# Editing an antibody against a Leptospira anti-sigma factor antagonist

The target is an anti-sigma factor antagonist from Leptospira.

Target sequence: MLIQSHRQENHLLLSIQRDVLMENSREFYQEFEKAIESSNFGKLTMDFHSVKFLDSSGIGAVIKASSALHNRGVEIFVTNLNKNLNSVFRLSGLNHILSILTLDEYLSKFPEFQNTLEA

Starting antibody Fv: VH: QVQLVQSGAEVKKPGSSVKVSCKASGGNLSNHLSHWVRQAPGQGLEYLGYIFPIFSHTNYNEKFKGRVTITADKSTSTAYMELSSLRSEDTAVYYCARAGENPSATPLQYWGQGTMVTVSS VL: DVVMTQSPLSLPVTLGQPASISCRSSQSLEDSDGYSFLYWFQQRPGQSPRRLIYKGSNRDSGVPDRFSGSGSGTDFTLKISRVEAEDVGVYYCMQGLQEPLTFGQGTKLEIK

Structure prediction before any mutation:
């Protein structure tokens, strides 16, 4: 599975388990759709701890996922971007749409996910 | 290859408005920032703003606050820049520009041919 | 706004000789990840701008290797190792770190 879901009240956290590339971007988006389909939530976090690279198909899939959440009025958070991915998100323009937080910043704001993200 | 084709030249009177179009082919417009830049005759480049079409998110240079509106039609892959309350100082070539497909892509890789807007009484 | 200052504004050059254009920003263009949000554009007479260099030093596809970008922080340079007739035009630096995007005044390169 490409996505593991964790929920705390009104906040869904999606932990992305590996790189999102042309070869798996469709599977990623299908898992994303399934993860949000039957849930009612106001906040969503994408955790990139296990992601080292995104190619153009991968960032495209993340943009599409972000658009779907944005259209629902969901607040979107991103954490655990490595140095390269942080640059990719800024260059794509996603930094204007998403709240990109370091792990420390994220856990200060959402301590309820500490056991999930530090396990 | 991405191509940006802009609408034709316009002659306008002071106080009126102009709307310039920019049609993209060879790529997806909605997933990329679409930028607008102008150049008065014999002068340098001046940034107007952008739209991120898939999010309907815009940002405008404060210098043009209240006069510039940037929109997009995702179904036709066309972005639009409208400038209102035109003055003679708005006489310029107006360019659209866009980032490339690569995630490492940077702003303003592809440029339209430019649209001359002349404001005269 | 980030102010971008180019020098020289006019650059007459003999064919085959090197050319160097300086660009200084009012604040650092490097983000916390060390990337330089500095770009160089060429505008030939009567044409749209063309991007030459992205992220301070990377040449775009199709840009001749006689063009090179260097620098960091607030000080950047575009060099042309051997100027050719087709290099005539105006060169602009631009910062992409903070909105609004801002350009230098331009440097007009001419063959003398």
């Amino acid at each position: 599975m490409l996505i593991q879901s964790h929920r705390q009240e009104n906040h869904l956290l999606l932990s992305i388990q590996r790189d999102v590339l042309m070869e798996n971007s469709r599977e990623f988006y299908q898992e994303f759709e399934k993860a949000i389909e039957s849930s009612n939530f106001g906040k969503l976090t994408m955790d990139f701890h296990s992601v080292k690279f995104l190619d153009s198909s991968g960032i495209g899939a993340v943009i599409k996922a972000s658009s779907a959440l944005h259209n629902r009025g969901v607040e979107i958070f991103v954490t655990n971007l490595n140095k390269n991915l942080n640059s990719v998100f800024r260059l794509s323009g996603l930094n204007h749409i998403l709240s990109i937080l370091t792990l420390d910043e994220y856990l200060s704001k959402f301590p309820e996910f500490q056991n999930t993200l530090e396990a | 290859q991405v191509q940006l084709v802009q609408s034709g030249a316009e002659v306008k009177k002071p106080g009126s408005s102009v709307k310039v179009s920019c049609k993209a082919s060879g790529g997806n417009l909605s997933n990329h920032l679409s930028h607008w830049v102008r150049q008065a005759p014999g002068q340098g480049l001046e940034y107007l703003g952008y739209i991120f079409p898939i999010f309907s998110h815009t940002n405008y240079n404060e210098k043009f606050k209240g006069r510039v509106t940037i929109t997009a039609d995702k179904s036709t892959s066309t972005a639009y820049m409208e400038l209102s309350s035109l003055r003679s100082e708005d006489t310029a070539v107006y360019y659209c520009a866009r980032a490339g497909e690569n995630p490492s892509a940077t702003p303003l890789q592809y440029w339209g041919q430019g649209t001359m807007v002349t404001v005269s009484s | 706004d980030v102010v971008m200052t180019q020098s020289p504004l006019s650059l007459p050059v003999t064919l085959g000789q090197p050319a160097s254009i300086s660009c200084r920003s009012s604040q650092s263009l490097e983000d916390s990840d060390g990337y330089s949000f500095l770009y160089w554009f060429q505008q030939r007479p009567g044409q749209s701008p063309r991007r030459l260099i992205y992220k301070g030093s990377n040449r775009d596809s199709g840009v001749p290797d006689r063009f090179s970008g260097s620098g960091s922080g607030t000080d950047f340079t575009l060099k042309i190792s051997r100027v050719e007739a087709e290099d005539v035009g105006v060169y602009y630096c631009m910062q992409g770190l903070q909105e609004p995007l801002t350009f230098g005044q331009g440097t007009k390169l001419e063959i003398k």

All structures and effects on binding here are computer predictions, not measurements.

## The aromatic side chains and their neighbours

Round 1 changes H:phenylalanine 52 to alanine and H:phenylalanine 55 to serine. (H: and L: mark the heavy and light chains, each numbered sequentially; target residues have no prefix.) H:Phe52 touches Ser92, Gly93 and Ile97, while H:Phe55 lies against Ile63, Ser66, Ser67, His70, Leu94 and Ile97. The variant ranks far below the starting design, our first reference. It has no reliable placement on the target, probably because small side chains cannot cover this partly hydrophobic surface.

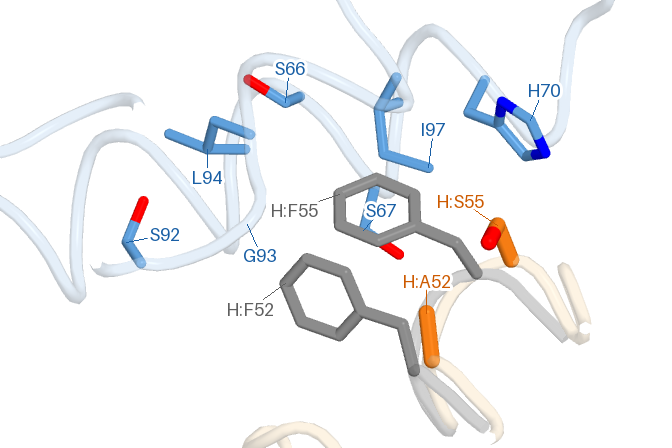
H:Phe52 to alanine and H:Phe55 to serine are overlaid on the reference pose near Leu94 and Ile97, with old side chains gray, new ones orange and target residues blue. These views use one predicted model apiece and draw its polar contacts as dashes; some don't hold up in repeat predictions, and the text doesn't count them.

Round 2 changes H:phenylalanine 55 to asparagine, on that same patch, and H:serine 104 to tryptophan, where the serine grazes Leu91. The pair is predicted to be strongly deleterious. No convincing complex emerges, which could reflect the lost ring, the added bulk or both.

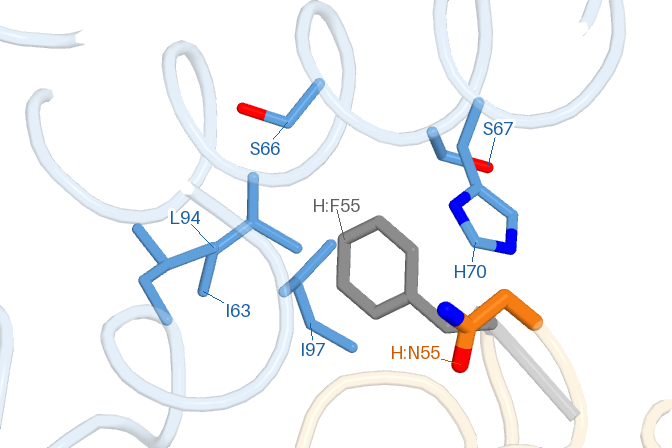
H:Phe55 to asparagine is overlaid on the reference pose near Ile63, His70 and Ile97.

Round 3 changes L:phenylalanine 37 to valine, replacing a ring that rests on Leu91. The variant ranks far lower. Its binding mode is uncertain, but valine is also hydrophobic, so the ring's reach or shape likely matters.

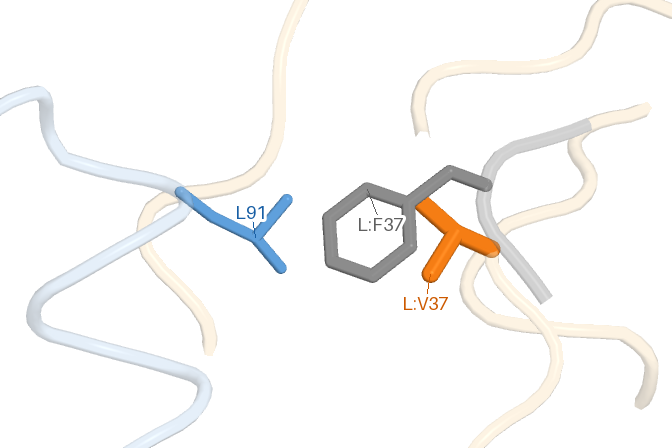
L:Phe37 to valine is shown beside Leu91.

Round 4 combines H:leucine 33 to isoleucine with H:phenylalanine 52 to glutamate. The leucine brushes Ser92 and Gly93, which the ring contacts along with Ile97. The predicted effect is strongly deleterious, and no dependable pose results. Burying a charge here is plausibly costly, though either edit could be responsible.

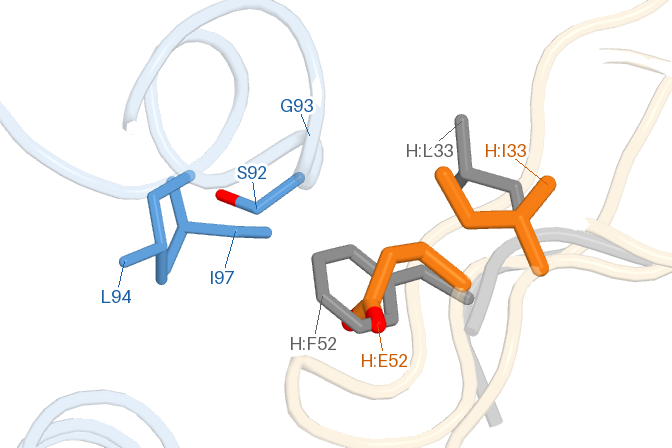
H:Phe52 to glutamate and H:Leu33 to isoleucine are overlaid on the reference pose near Ser92, Gly93 and Ile97.

## The third heavy-chain loop

Round 5 changes H:phenylalanine 55 to threonine and H:proline 103 to histidine. The ring covers the patch around Ile63, and the proline meets Asp55, Ser56, Ile59 and Val88. This variant falls far below the reference and cannot be placed confidently. Every replacement of H:Phe55 has fared badly, though always alongside another edit.

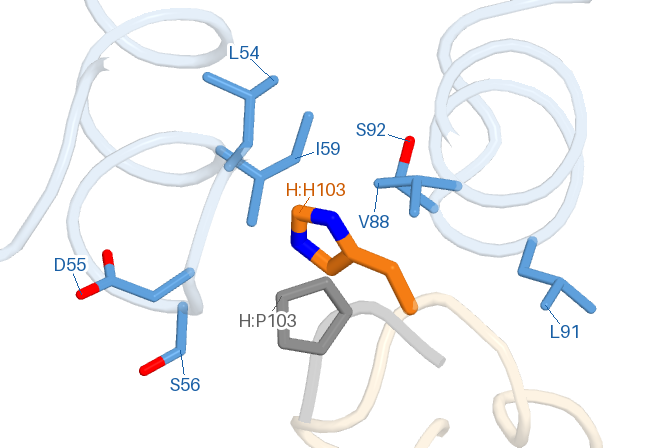
H:Pro103 to histidine is overlaid on the reference pose near Asp55, Ile59 and Val88.

Round 6 changes the same H:proline 103 to valine, plus H:threonine 106 to serine, where the threonine only skims Leu91. The pair is predicted to be beneficial, and both edits enter the reference. H:Val103 contacts Val88, Leu91 and Ser92, and H:Ser106 settles against Leu91. H:Phe52 gains Ile63, while L:Glu99 loses its packing against His96. A closer fit around Leu91 may explain the gain, but neither edit can take sole credit.

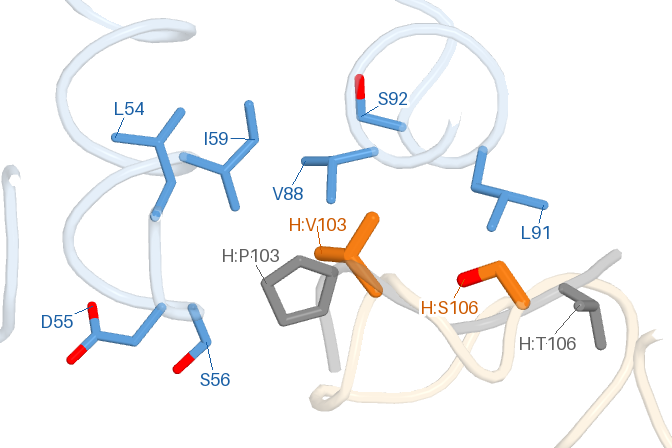
H:Pro103 to valine and H:Thr106 to serine are shown with Val88, Leu91 and Ser92.

## Around Gly93 and His96

Round 7 changes H:histidine 57 to tyrosine, at a position touching His96 and Ile97. The variant ranks higher and becomes the reference. H:Tyr57 keeps both contacts and adds a hydrogen bond to His96, while H:Phe52 trades Ile63 for Leu94. Tyrosine probably helps by offering a packing surface and a polar group with longer reach.

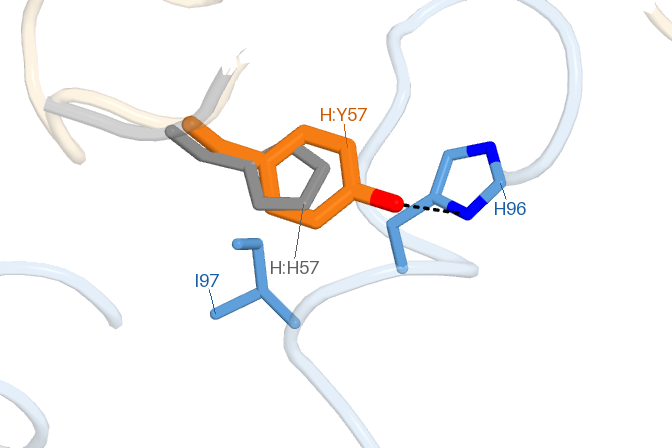
H:His57 to tyrosine is shown with His96 and Ile97.

Round 8 tries H:leucine 33 to isoleucine alone, with the leucine now lying against Gly93. The edit is predicted to be strongly deleterious. Isoleucine only grazes Ser92 and Gly93. Although L:Tyr35 gains a hydrogen bond to Asn84, H:Tyr57 loses its bond to His96, H:Phe52 loses Leu94 and H:Asn31 loses Ile63. Branching nearer the backbone may disturb the surrounding loops.

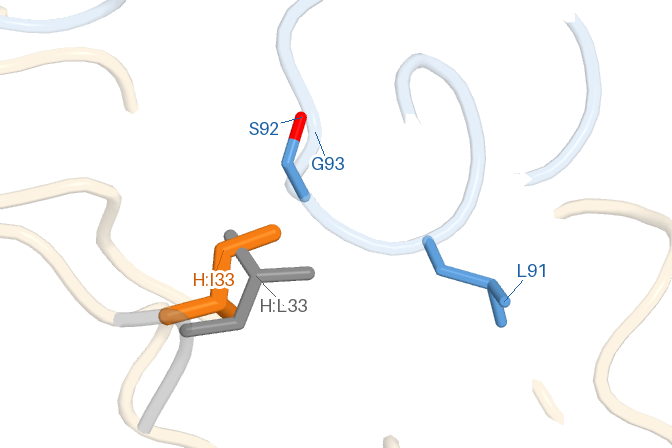
H:Leu33 to isoleucine is shown with Leu91, Ser92 and Gly93.

## The loops facing Ile63 and Leu91

Round 9 changes H:isoleucine 54 to leucine and H:serine 106 to tryptophan. The isoleucine touches Ile63 and Ser67, and the serine touches Leu91. The variant ranks lower. H:Leu54 keeps the same partners, and H:Trp106 covers Leu91 and Ser92. However, H:Val103 leaves Val88 and Leu91 for Ser56, and H:Phe52 loses Ser92. The tryptophan may crowd its neighbours, outweighing new hydrogen bonds from the H:Glu101 backbone to Ser56 and from L:Asp31 to Ser87.

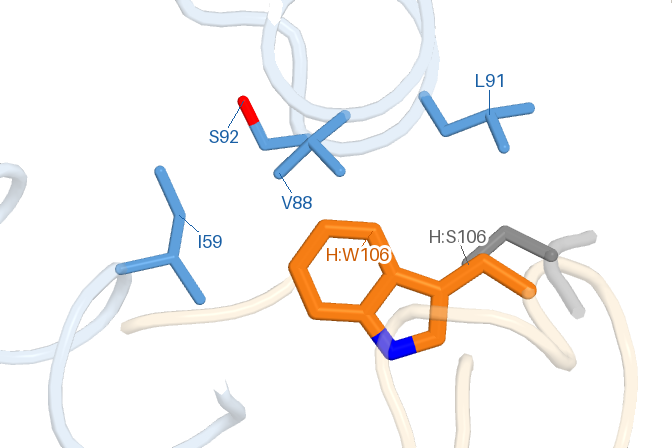
H:Ser106 to tryptophan is shown with Val88, Leu91 and Ser92.

Round 10 pairs H:isoleucine 54 to phenylalanine with H:tyrosine 57 to serine, altering the contacts with Ile63 and Ser67 and with His96 and Ile97, respectively. The design ranks far lower, with no trustworthy pose. Serine is probably too short to stand in for tyrosine, and the new ring may also fit poorly.

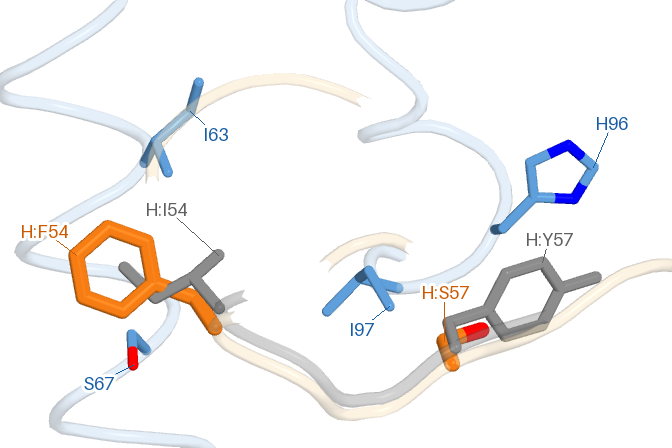
H:Ile54 to phenylalanine and H:Tyr57 to serine are shown with Ile63, Ser67, His96 and Ile97.

## The first loop of each chain

Round 11 changes H:leucine 33 to serine and L:tyrosine 35 to aspartate. The leucine meets Gly93, and the tyrosine lies along Lys83 and Ser87. Together the edits are predicted to be strongly deleterious. The complex is poorly defined, perhaps because both remove packing surface.

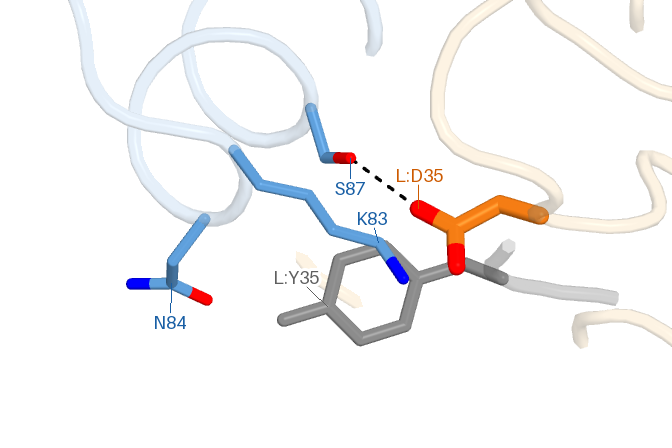
L:Tyr35 to aspartate is shown with Lys83, Asn84 and Ser87.

Round 12 changes only H:leucine 33 to alanine, shortening the side chain next to Gly93. It ranks far below the reference and yields no reliable placement. Alanine likely leaves a gap that leucine fills.

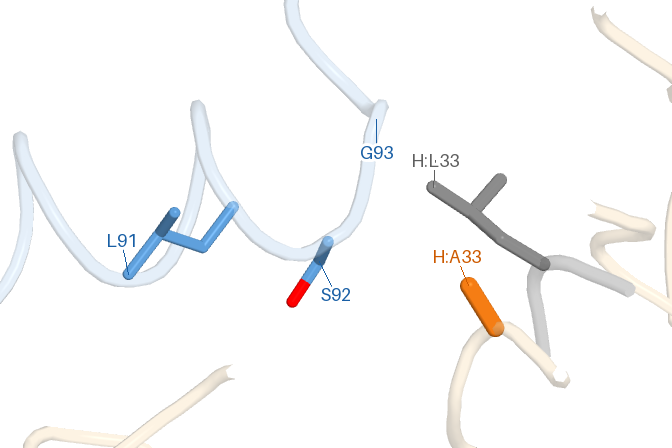
H:Leu33 to alanine is shown with Leu91, Ser92 and Gly93.

Round 13 changes H:leucine 33 to histidine, again facing Gly93. The prediction is strongly deleterious, and the pose is unresolved. Since isoleucine, alanine and histidine each rank far lower, this position seems to need leucine's particular shape.

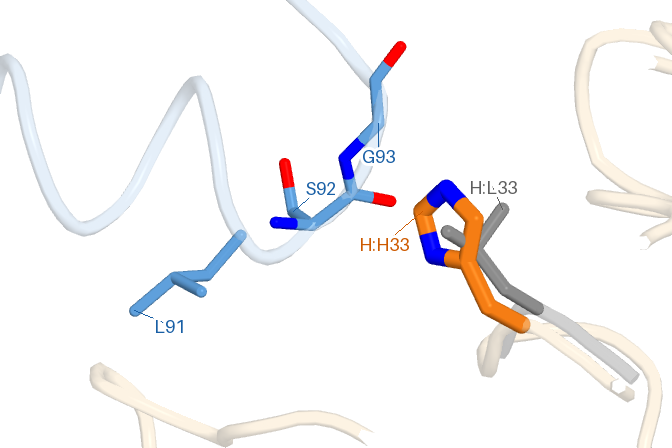
H:Leu33 to histidine is overlaid on the reference pose near Ser92 and Gly93.

Round 14 changes L:aspartate 33 to isoleucine, where the aspartate sits against Lys83. The variant ranks far lower and has no clear binding mode. A likely cause is the loss of a negative charge beside the positive lysine.

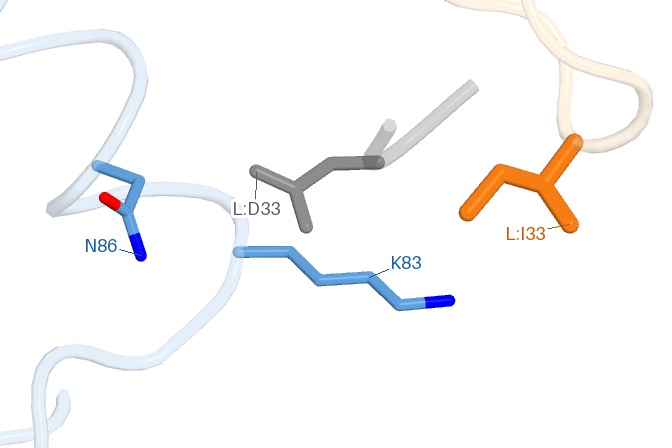
L:Asp33 to isoleucine is overlaid on the reference pose near Lys83 and Asn86.

Round 15 combines H:leucine 29 to phenylalanine with H:serine 106 to glycine. The leucine has no consistent target contact, and the serine rests on Leu91. The pair is predicted to be beneficial and is kept. H:Phe29 also lacks a steady contact, and H:Gly106 only brushes Leu91. H:Phe52 regains Ile63, while H:Val103 loses Val88. These contacts do not explain the improvement.

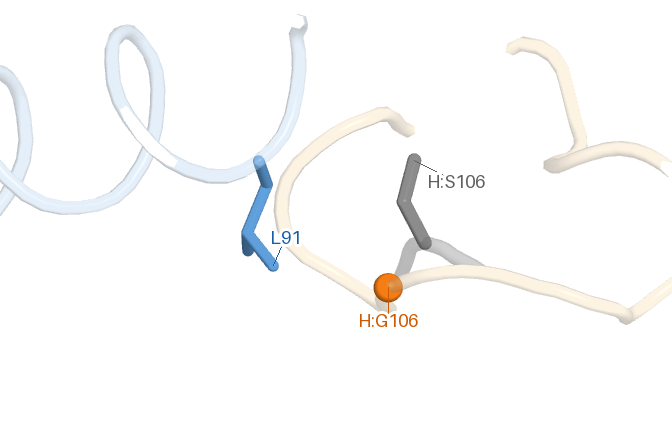
H:Ser106 to glycine is shown beside Leu91.

## The whole interface

The best design comes from round 15 and ranks far above the start. It carries H:Phe29, H:Tyr57, H:Val103 and H:Gly106, and its interface is predicted with confidence.

Final sequence: VH: QVQLVQSGAEVKKPGSSVKVSCKASGGNFSNHLSHWVRQAPGQGLEYLGYIFPIFSYTNYNEKFKGRVTITADKSTSTAYMELSSLRSEDTAVYYCARAGENVSAGPLQYWGQGTMVTVSS VL: DVVMTQSPLSLPVTLGQPASISCRSSQSLEDSDGYSFLYWFQQRPGQSPRRLIYKGSNRDSGVPDRFSGSGSGTDFTLKISRVEAEDVGVYYCMQGLQEPLTFGQGTKLEIK

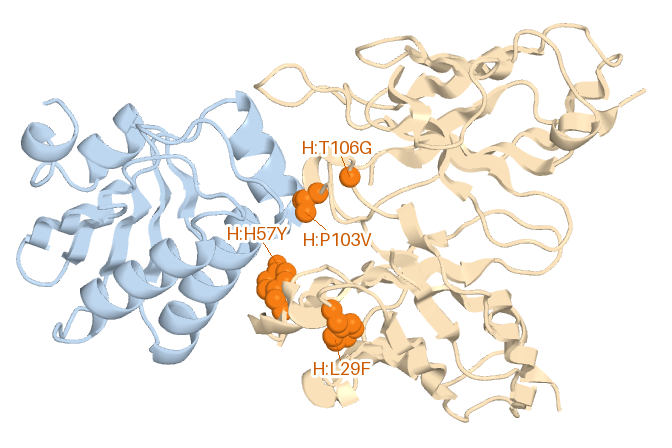
The final complex has the target in pale blue, the antibody in pale orange and the side chains that differ from the start as orange spheres.

The predictions favor aromatic rings on the target's hydrophobic surfaces: H:Phe52 and H:Phe55 over Ile63, Leu94 and Ile97, and L:Phe37 against Leu91. Of these, only L:Phe37 is tested alone. Single edits also support leucine at H:33 beside Gly93, tyrosine at H:57 to hydrogen-bond with His96, and aspartate at L:33 beside Lys83.

Paired edits point more tentatively to valine at H:103, a small residue at H:106 and phenylalanine at H:29, with H:Ile54 and L:Tyr35 left in place. The predictions disfavor trading interface rings for small or charged side chains, adding bulk to the third heavy-chain loop near Leu91, and replacing H:Leu33, even with its isomer isoleucine.